Scientist: The target is methylated-DNA--protein-cysteine methyltransferase from Chlamydomonadales: MAKRKRAERTEDAGKPNRPPTEFEERLYQLCKCIPAGKVSTYGALSAVLKSSPRAVGQALRRNPFAPVVPCHRVVASDMEIGGFSGGWGVSDPNVQRKRKLLEEEGIEFDGSVVRRTAALNAEELGRLLAEAK

The starting design is a 75-residue minibinder: QIDEELFDEFLEEFFEKYTDIEDVDDYADRFMAAYDAFLGDDDEDVFDEESDELWDAIYERVREKWREARRRRRQ

Where does it sit?

Colleague: On an arginine-rich surface including target R18, R54, R61 and R62, alongside aromatic F23, Y42 and W88. The binder presents its second and third helices and their connecting loop. All structures and outcomes here are computed predictions, not laboratory measurements. Each design mutates the best binder so far, called the reference.

Scientist: Take D23S, D26M, A33G and D52G. Binder D23 has no steady contact, D26 and A33 graze the target, and D52 salt-bridges target R61 and hydrogen-bonds to W88. Where does this design stand?

Colleague: Far behind the reference in predicted binding, with no reliable pose. Losing D52's interactions is a plausible cause, though it isn't isolated.

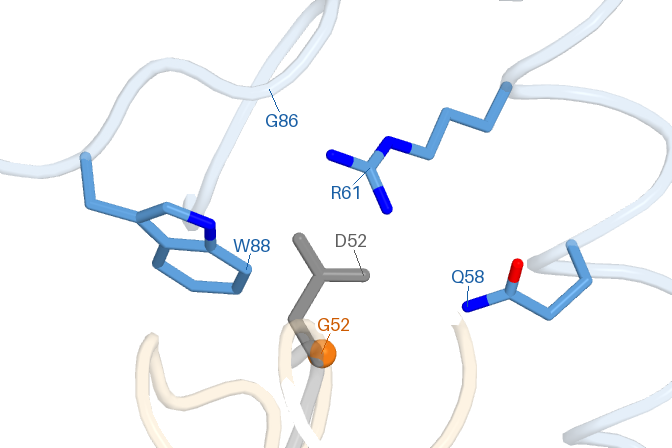
D52G overlaid on the reference pose, with the old side chain gray, the new residue orange, and target Q58, R61 and W88 blue. Dashes in these pictures mark polar contacts in a single prediction; a bond that most other predictions lack is treated as absent in the text.

Scientist: What is the expected effect of D48L? This loop aspartate only brushes target W88.

Colleague: It is expected to diminish binding. The binder's placement becomes uncertain, which so slight a contact doesn't explain.

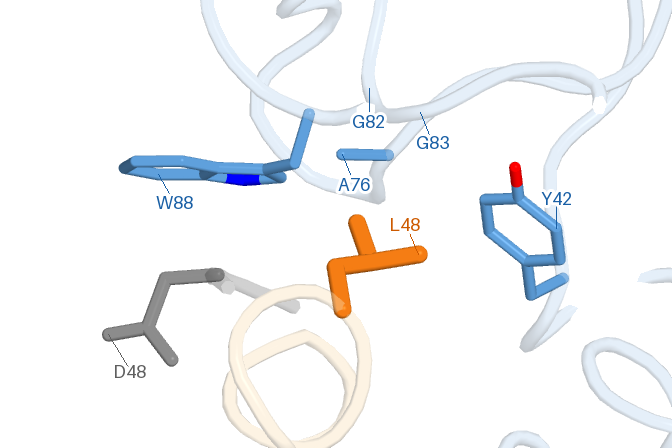
D48L with target Y42, A76 and W88.

Scientist: Should D36R bind worse? In helix 2, D36 hydrogen-bonds to target S52 and the backbone of R54.

Colleague: Yes, it is predicted to be far worse, without a dependable pose. Arginine probably sacrifices those bonds while bringing positive charge beside target R54.

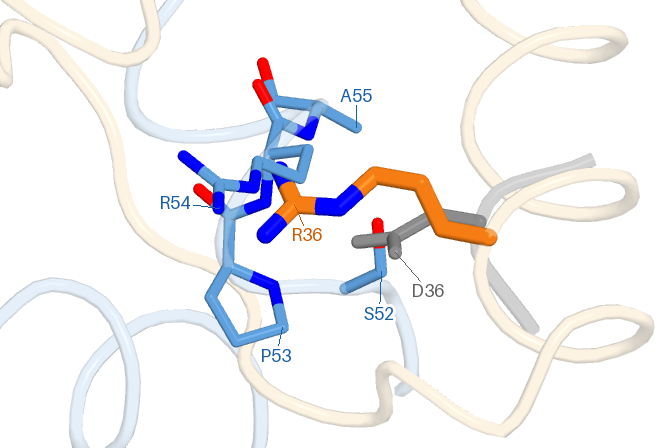
D36R overlaid near target S52 and R54.

Scientist: Where does D25L, E44D, F47L and S51R leave us? Binder D25 salt-bridges target R18, F47 rests against target Y42, P53 and A76, and binder E44 and S51 make glancing contacts.

Colleague: Far behind in the predictions, with no settled placement. Removing an acid and adding an arginine may suit this positive surface poorly.

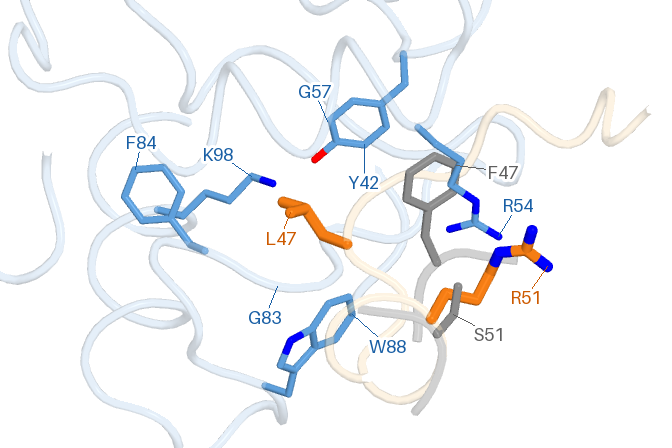
F47L and S51R overlaid near target Y42, R54 and W88.

Scientist: What should D26P, D36L, E44W and Y59K do? Binder D26 and E44 skim the target, D36 makes its hydrogen bonds, and Y59 lies against target R62.

Colleague: They are expected to diminish binding greatly, and no clear pose emerges. Proline might disturb helix 2, and lysine might repel target R62.

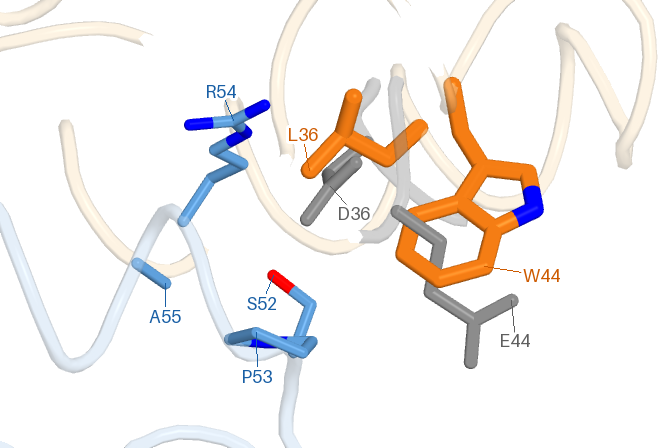
D36L and E44W overlaid near target S52, P53 and R54.

Scientist: Is D45L likely to bind worse? That loop aspartate hydrogen-bonds to target S77.

Colleague: Yes, far worse as modelled, with an uncertain pose. Leucine's side chain cannot make that bond, which may help position the loop.

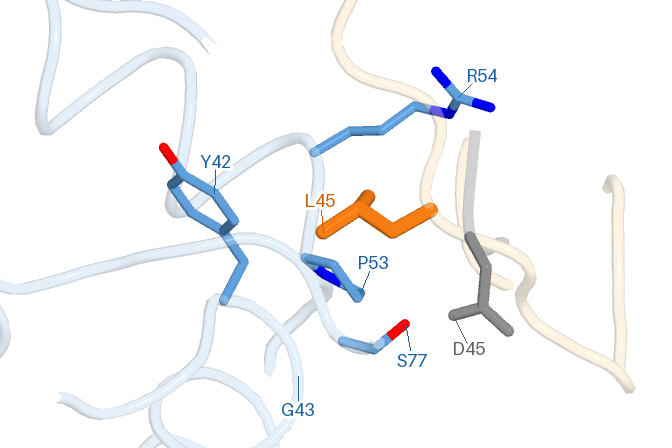
D45L with target P53, R54 and S77.

Scientist: How does D25L, A33L, D36E and E49H compare? The original residues meet target R18, the S51–A55 stretch and, through binder E49, target W88.

Colleague: It is predicted far behind the reference and cannot be placed reliably. Losing the salt bridge to target R18 or lengthening binder D36 could contribute, but the effects are entangled.

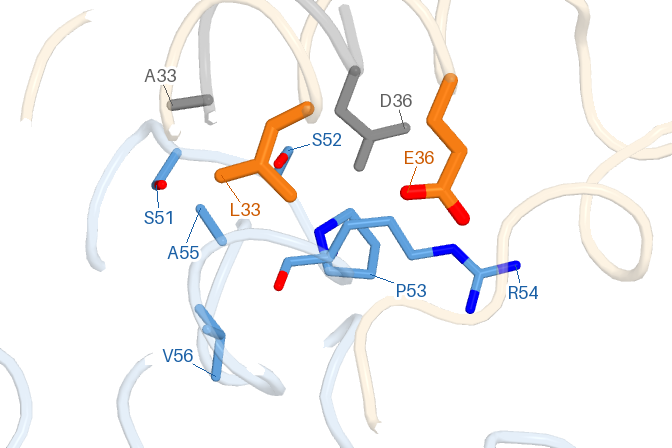
D36E and A33L overlaid near target S51, S52 and R54.

Scientist: What do you expect from D43G, F47P, D48S and D52I? Binder D43's backbone bonds to target R54, F47 contacts the target's Y42 patch, D48 grazes target W88, and D52 holds target R61 and W88.

Colleague: Much weaker predicted binding, with no trustworthy pose. Removing three acids may spoil the charge match, and the loop's flexibility changes too.

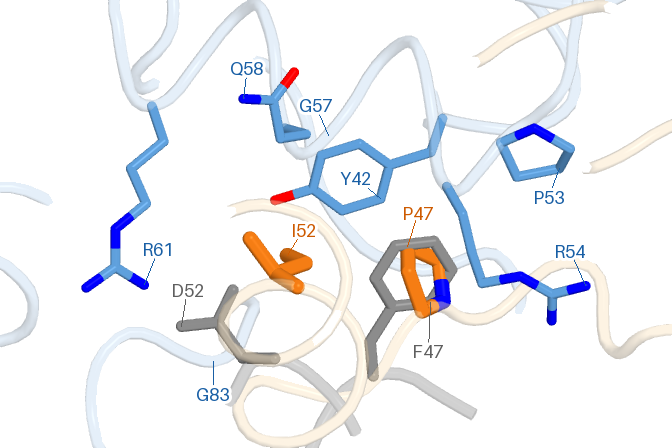
F47P and D52I with target Y42, R54 and R61.

Scientist: Should D36R, E49M, D52N and Y59D bind worse? These positions touch target S52, R54, W88, R61 and R62.

Colleague: Yes, far worse by prediction, and the pose is unresolved. D36R is damaging alone, so this says little about the others.

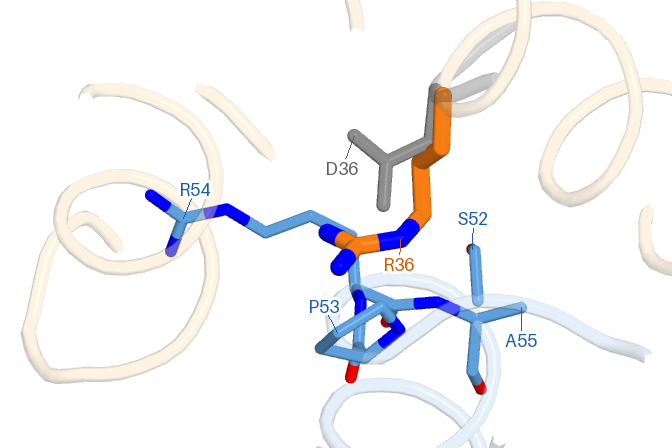
D36R overlaid near target S52, R54 and A55.

Scientist: Where does D25G, D26L, F47M and Y59E stand? The old residues meet target R18, T21, the Y42 patch and R62, respectively.

Colleague: Far behind in computed binding, without a convincing placement. Glycine removes a salt bridge and may loosen helix 2, though no single mutation can be blamed.

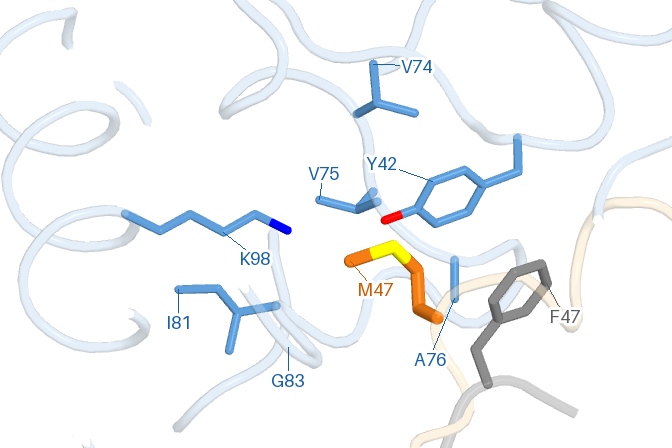
F47M overlaid near target Y42 and A76.

Scientist: What about D29F, D36A, D43I and E49S? Binder D29 hydrogen-bonds to target T21 and salt-bridges R62. The others touch target S52, R54 and W88.

Colleague: They are expected to reduce binding sharply. No firm pose remains, perhaps because helix 2 loses polar attachments at both mutated positions.

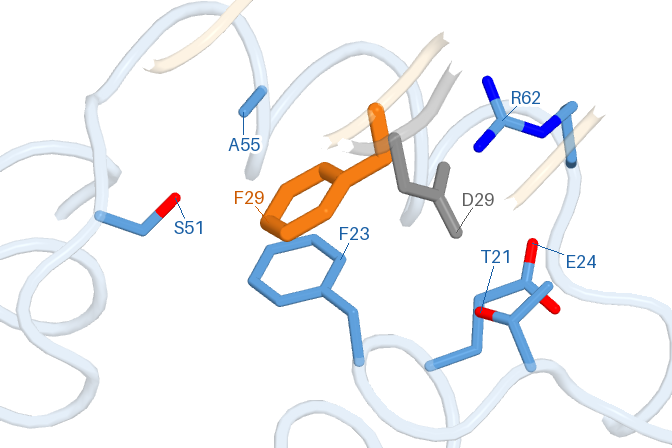
D29F overlaid near target T21, F23 and R62.

Scientist: Should F47P alone bind worse? The phenylalanine sits against target Y42, P53 and A76.

Colleague: No, it is predicted to bind better and becomes the reference. Proline keeps target Y42 and A76. Binder V46 gains contact with target D78, and D52 adds a backbone hydrogen bond to target R61. Proline may stiffen the loop in a useful shape, so the earlier loss involving F47P probably reflects its companion mutations.

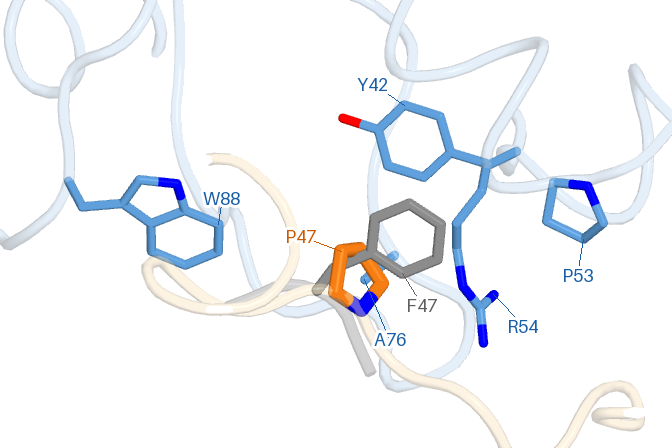
F47P with target Y42, P53 and A76.

Scientist: With P47 retained, where does Y18H, S51E, D52I and Y59R stand? Binder Y18 has no steady contact, S51 grazes target R54, D52 holds target R61 and W88, and Y59 touches target Q58 and hydrogen-bonds to R62.

Colleague: Behind the reference in predicted binding. Binder E51 gains a salt bridge to target R54, but I52 merely rests against target R61, and R59 sits near the like charges of target R18 and R62. Lost bonds and repulsion probably outweigh the gain.

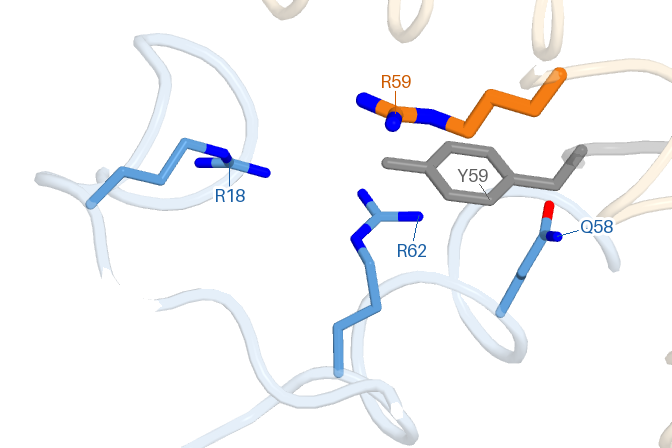
Y59R with target R18, Q58 and R62.

Scientist: What is expected of A33F, D41A, D45I and R63Y? Binder A33 now contacts target S51, D45 brushes target R54 and S77, and the other two lack steady partners.

Colleague: They are expected to diminish binding. Binder F33 reaches target F23, S51 and A55, and I45 meets target P53 and R54. However, the pose shifts: binder D36 trades its bond to target R54's backbone for a salt bridge, and V46 leaves target D78. The added packing may not repay that rearrangement.

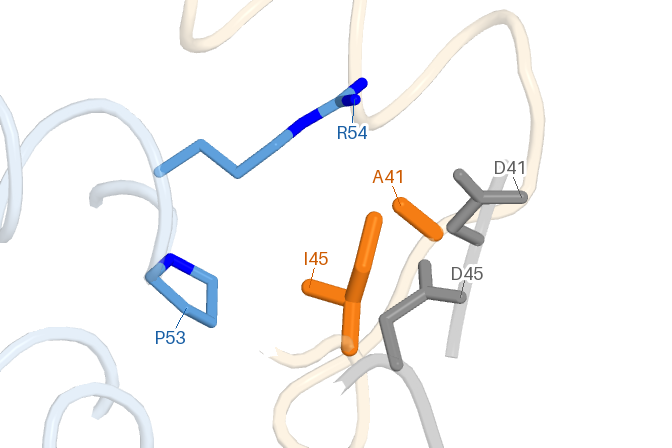
D45I and D41A with target P53 and R54.

Scientist: Should D48L, D52K, W55Q and Y59K bind worse? Binder W55 leans on target R54, while the others meet target W88, R61, Q58 and R62.

Colleague: Yes, far worse as computed, with no reliable pose. The lysines likely repel target R61 and R62, and D48L is already unfavorable alone.

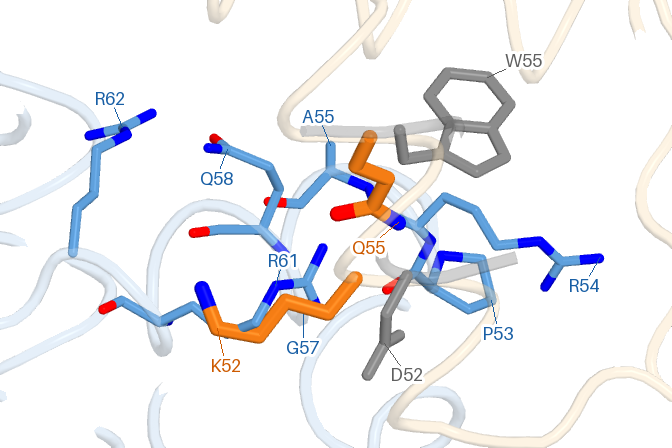
D52K and W55Q overlaid near target R54, Q58 and R61.

Scientist: How does D25Y, A33I, D36L and D42E compare? Binder D25 pairs with target R18, A33 touches target S51, D36 bonds to target S52 and R54, and D42 has no steady partner.

Colleague: It is predicted ahead and becomes the reference. The pose shifts, with binder Y25 against target R18, I33 against target F23 and S51, and L36 against target S52, R54 and A55. Binder D26 and D52 gain hydrogen bonds to target E22's backbone and Q58, respectively. These gains may compensate for the lost polar contacts. D36L also appears in a losing design, so credit belongs to the combination.

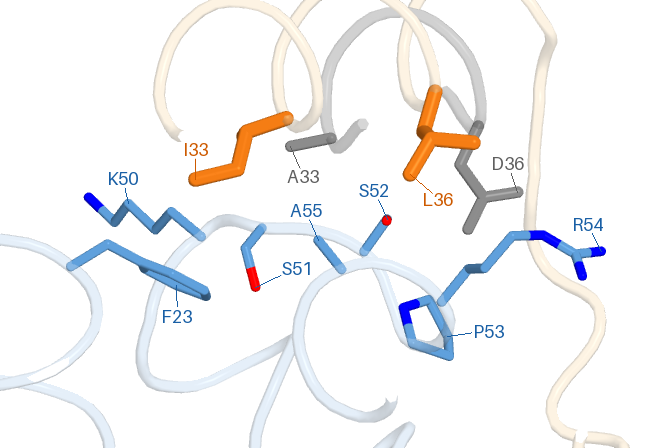
D36L and A33I with target F23, S51, S52 and A55.

Scientist: On that reference, what should E44K, V46G, W55D and R61I do? Binder E44 skims the target, V46 contacts target Y42, and W55 lies against target R54 and Q58. The binder's own R61 has no steady contact.

Colleague: They are expected to enhance binding, and all are kept. Binder D55 retains both partners, adding a salt bridge to target R54 and a hydrogen bond to Q58. Binder P47 and S51 gain packing against target Y42 and R54, respectively, while the other new residues touch little or nothing. Charge pairing is a plausible explanation, but W55D isn't isolated.

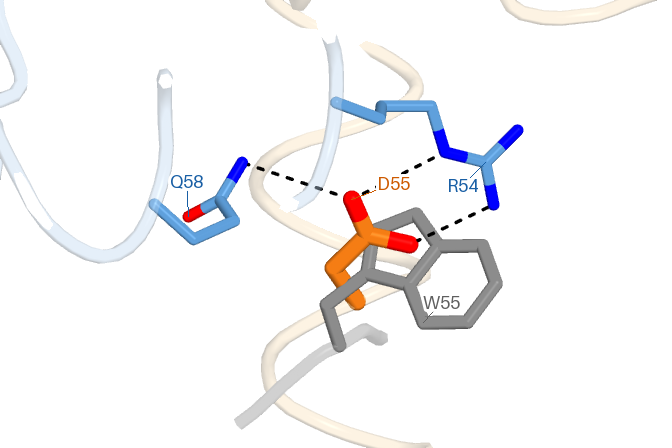
W55D with target R54 and Q58.

Scientist: Which design is best overall?

Colleague: That one, predicted to bind far better than the start. It carries D25Y, A33I, D36L, D42E, E44K, V46G, F47P, W55D and R61I: QIDEELFDEFLEEFFEKYTDIEDVYDYADRFMIAYLAFLGDEDKDGPDEESDELDDAIYEIVREKWREARRRRRQ

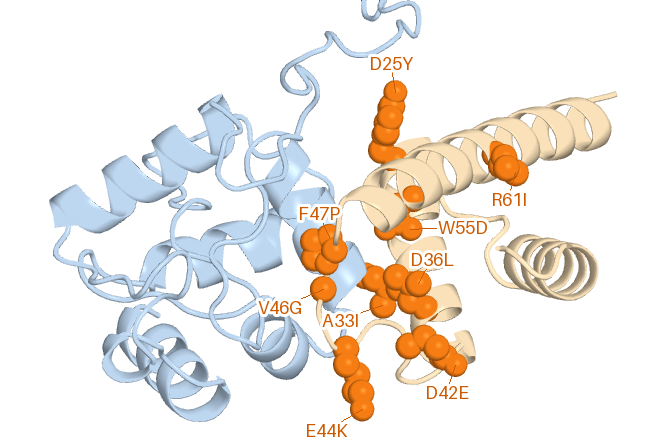
The final complex, with the target pale blue, the binder pale orange, and side chains differing from the start as orange spheres.

Scientist: What does this target want from a binder?

Colleague: The predictions favor acids facing its arginines: binder D29 at target R62, D52 and D56 at target R61, and D55 at target R54. Along helix 2, they favor aromatic Y25 together with aliphatic I33 and L36. In the binder's loop, single mutations support proline at 47 and aspartate over leucine at 45 and 48.

They disfavor arginine at binder position 36 and, less directly, positive charge at 52 or 59. Every design replacing binder D52 or Y59 falls behind, though always alongside other mutations, so keeping both is the cautious choice.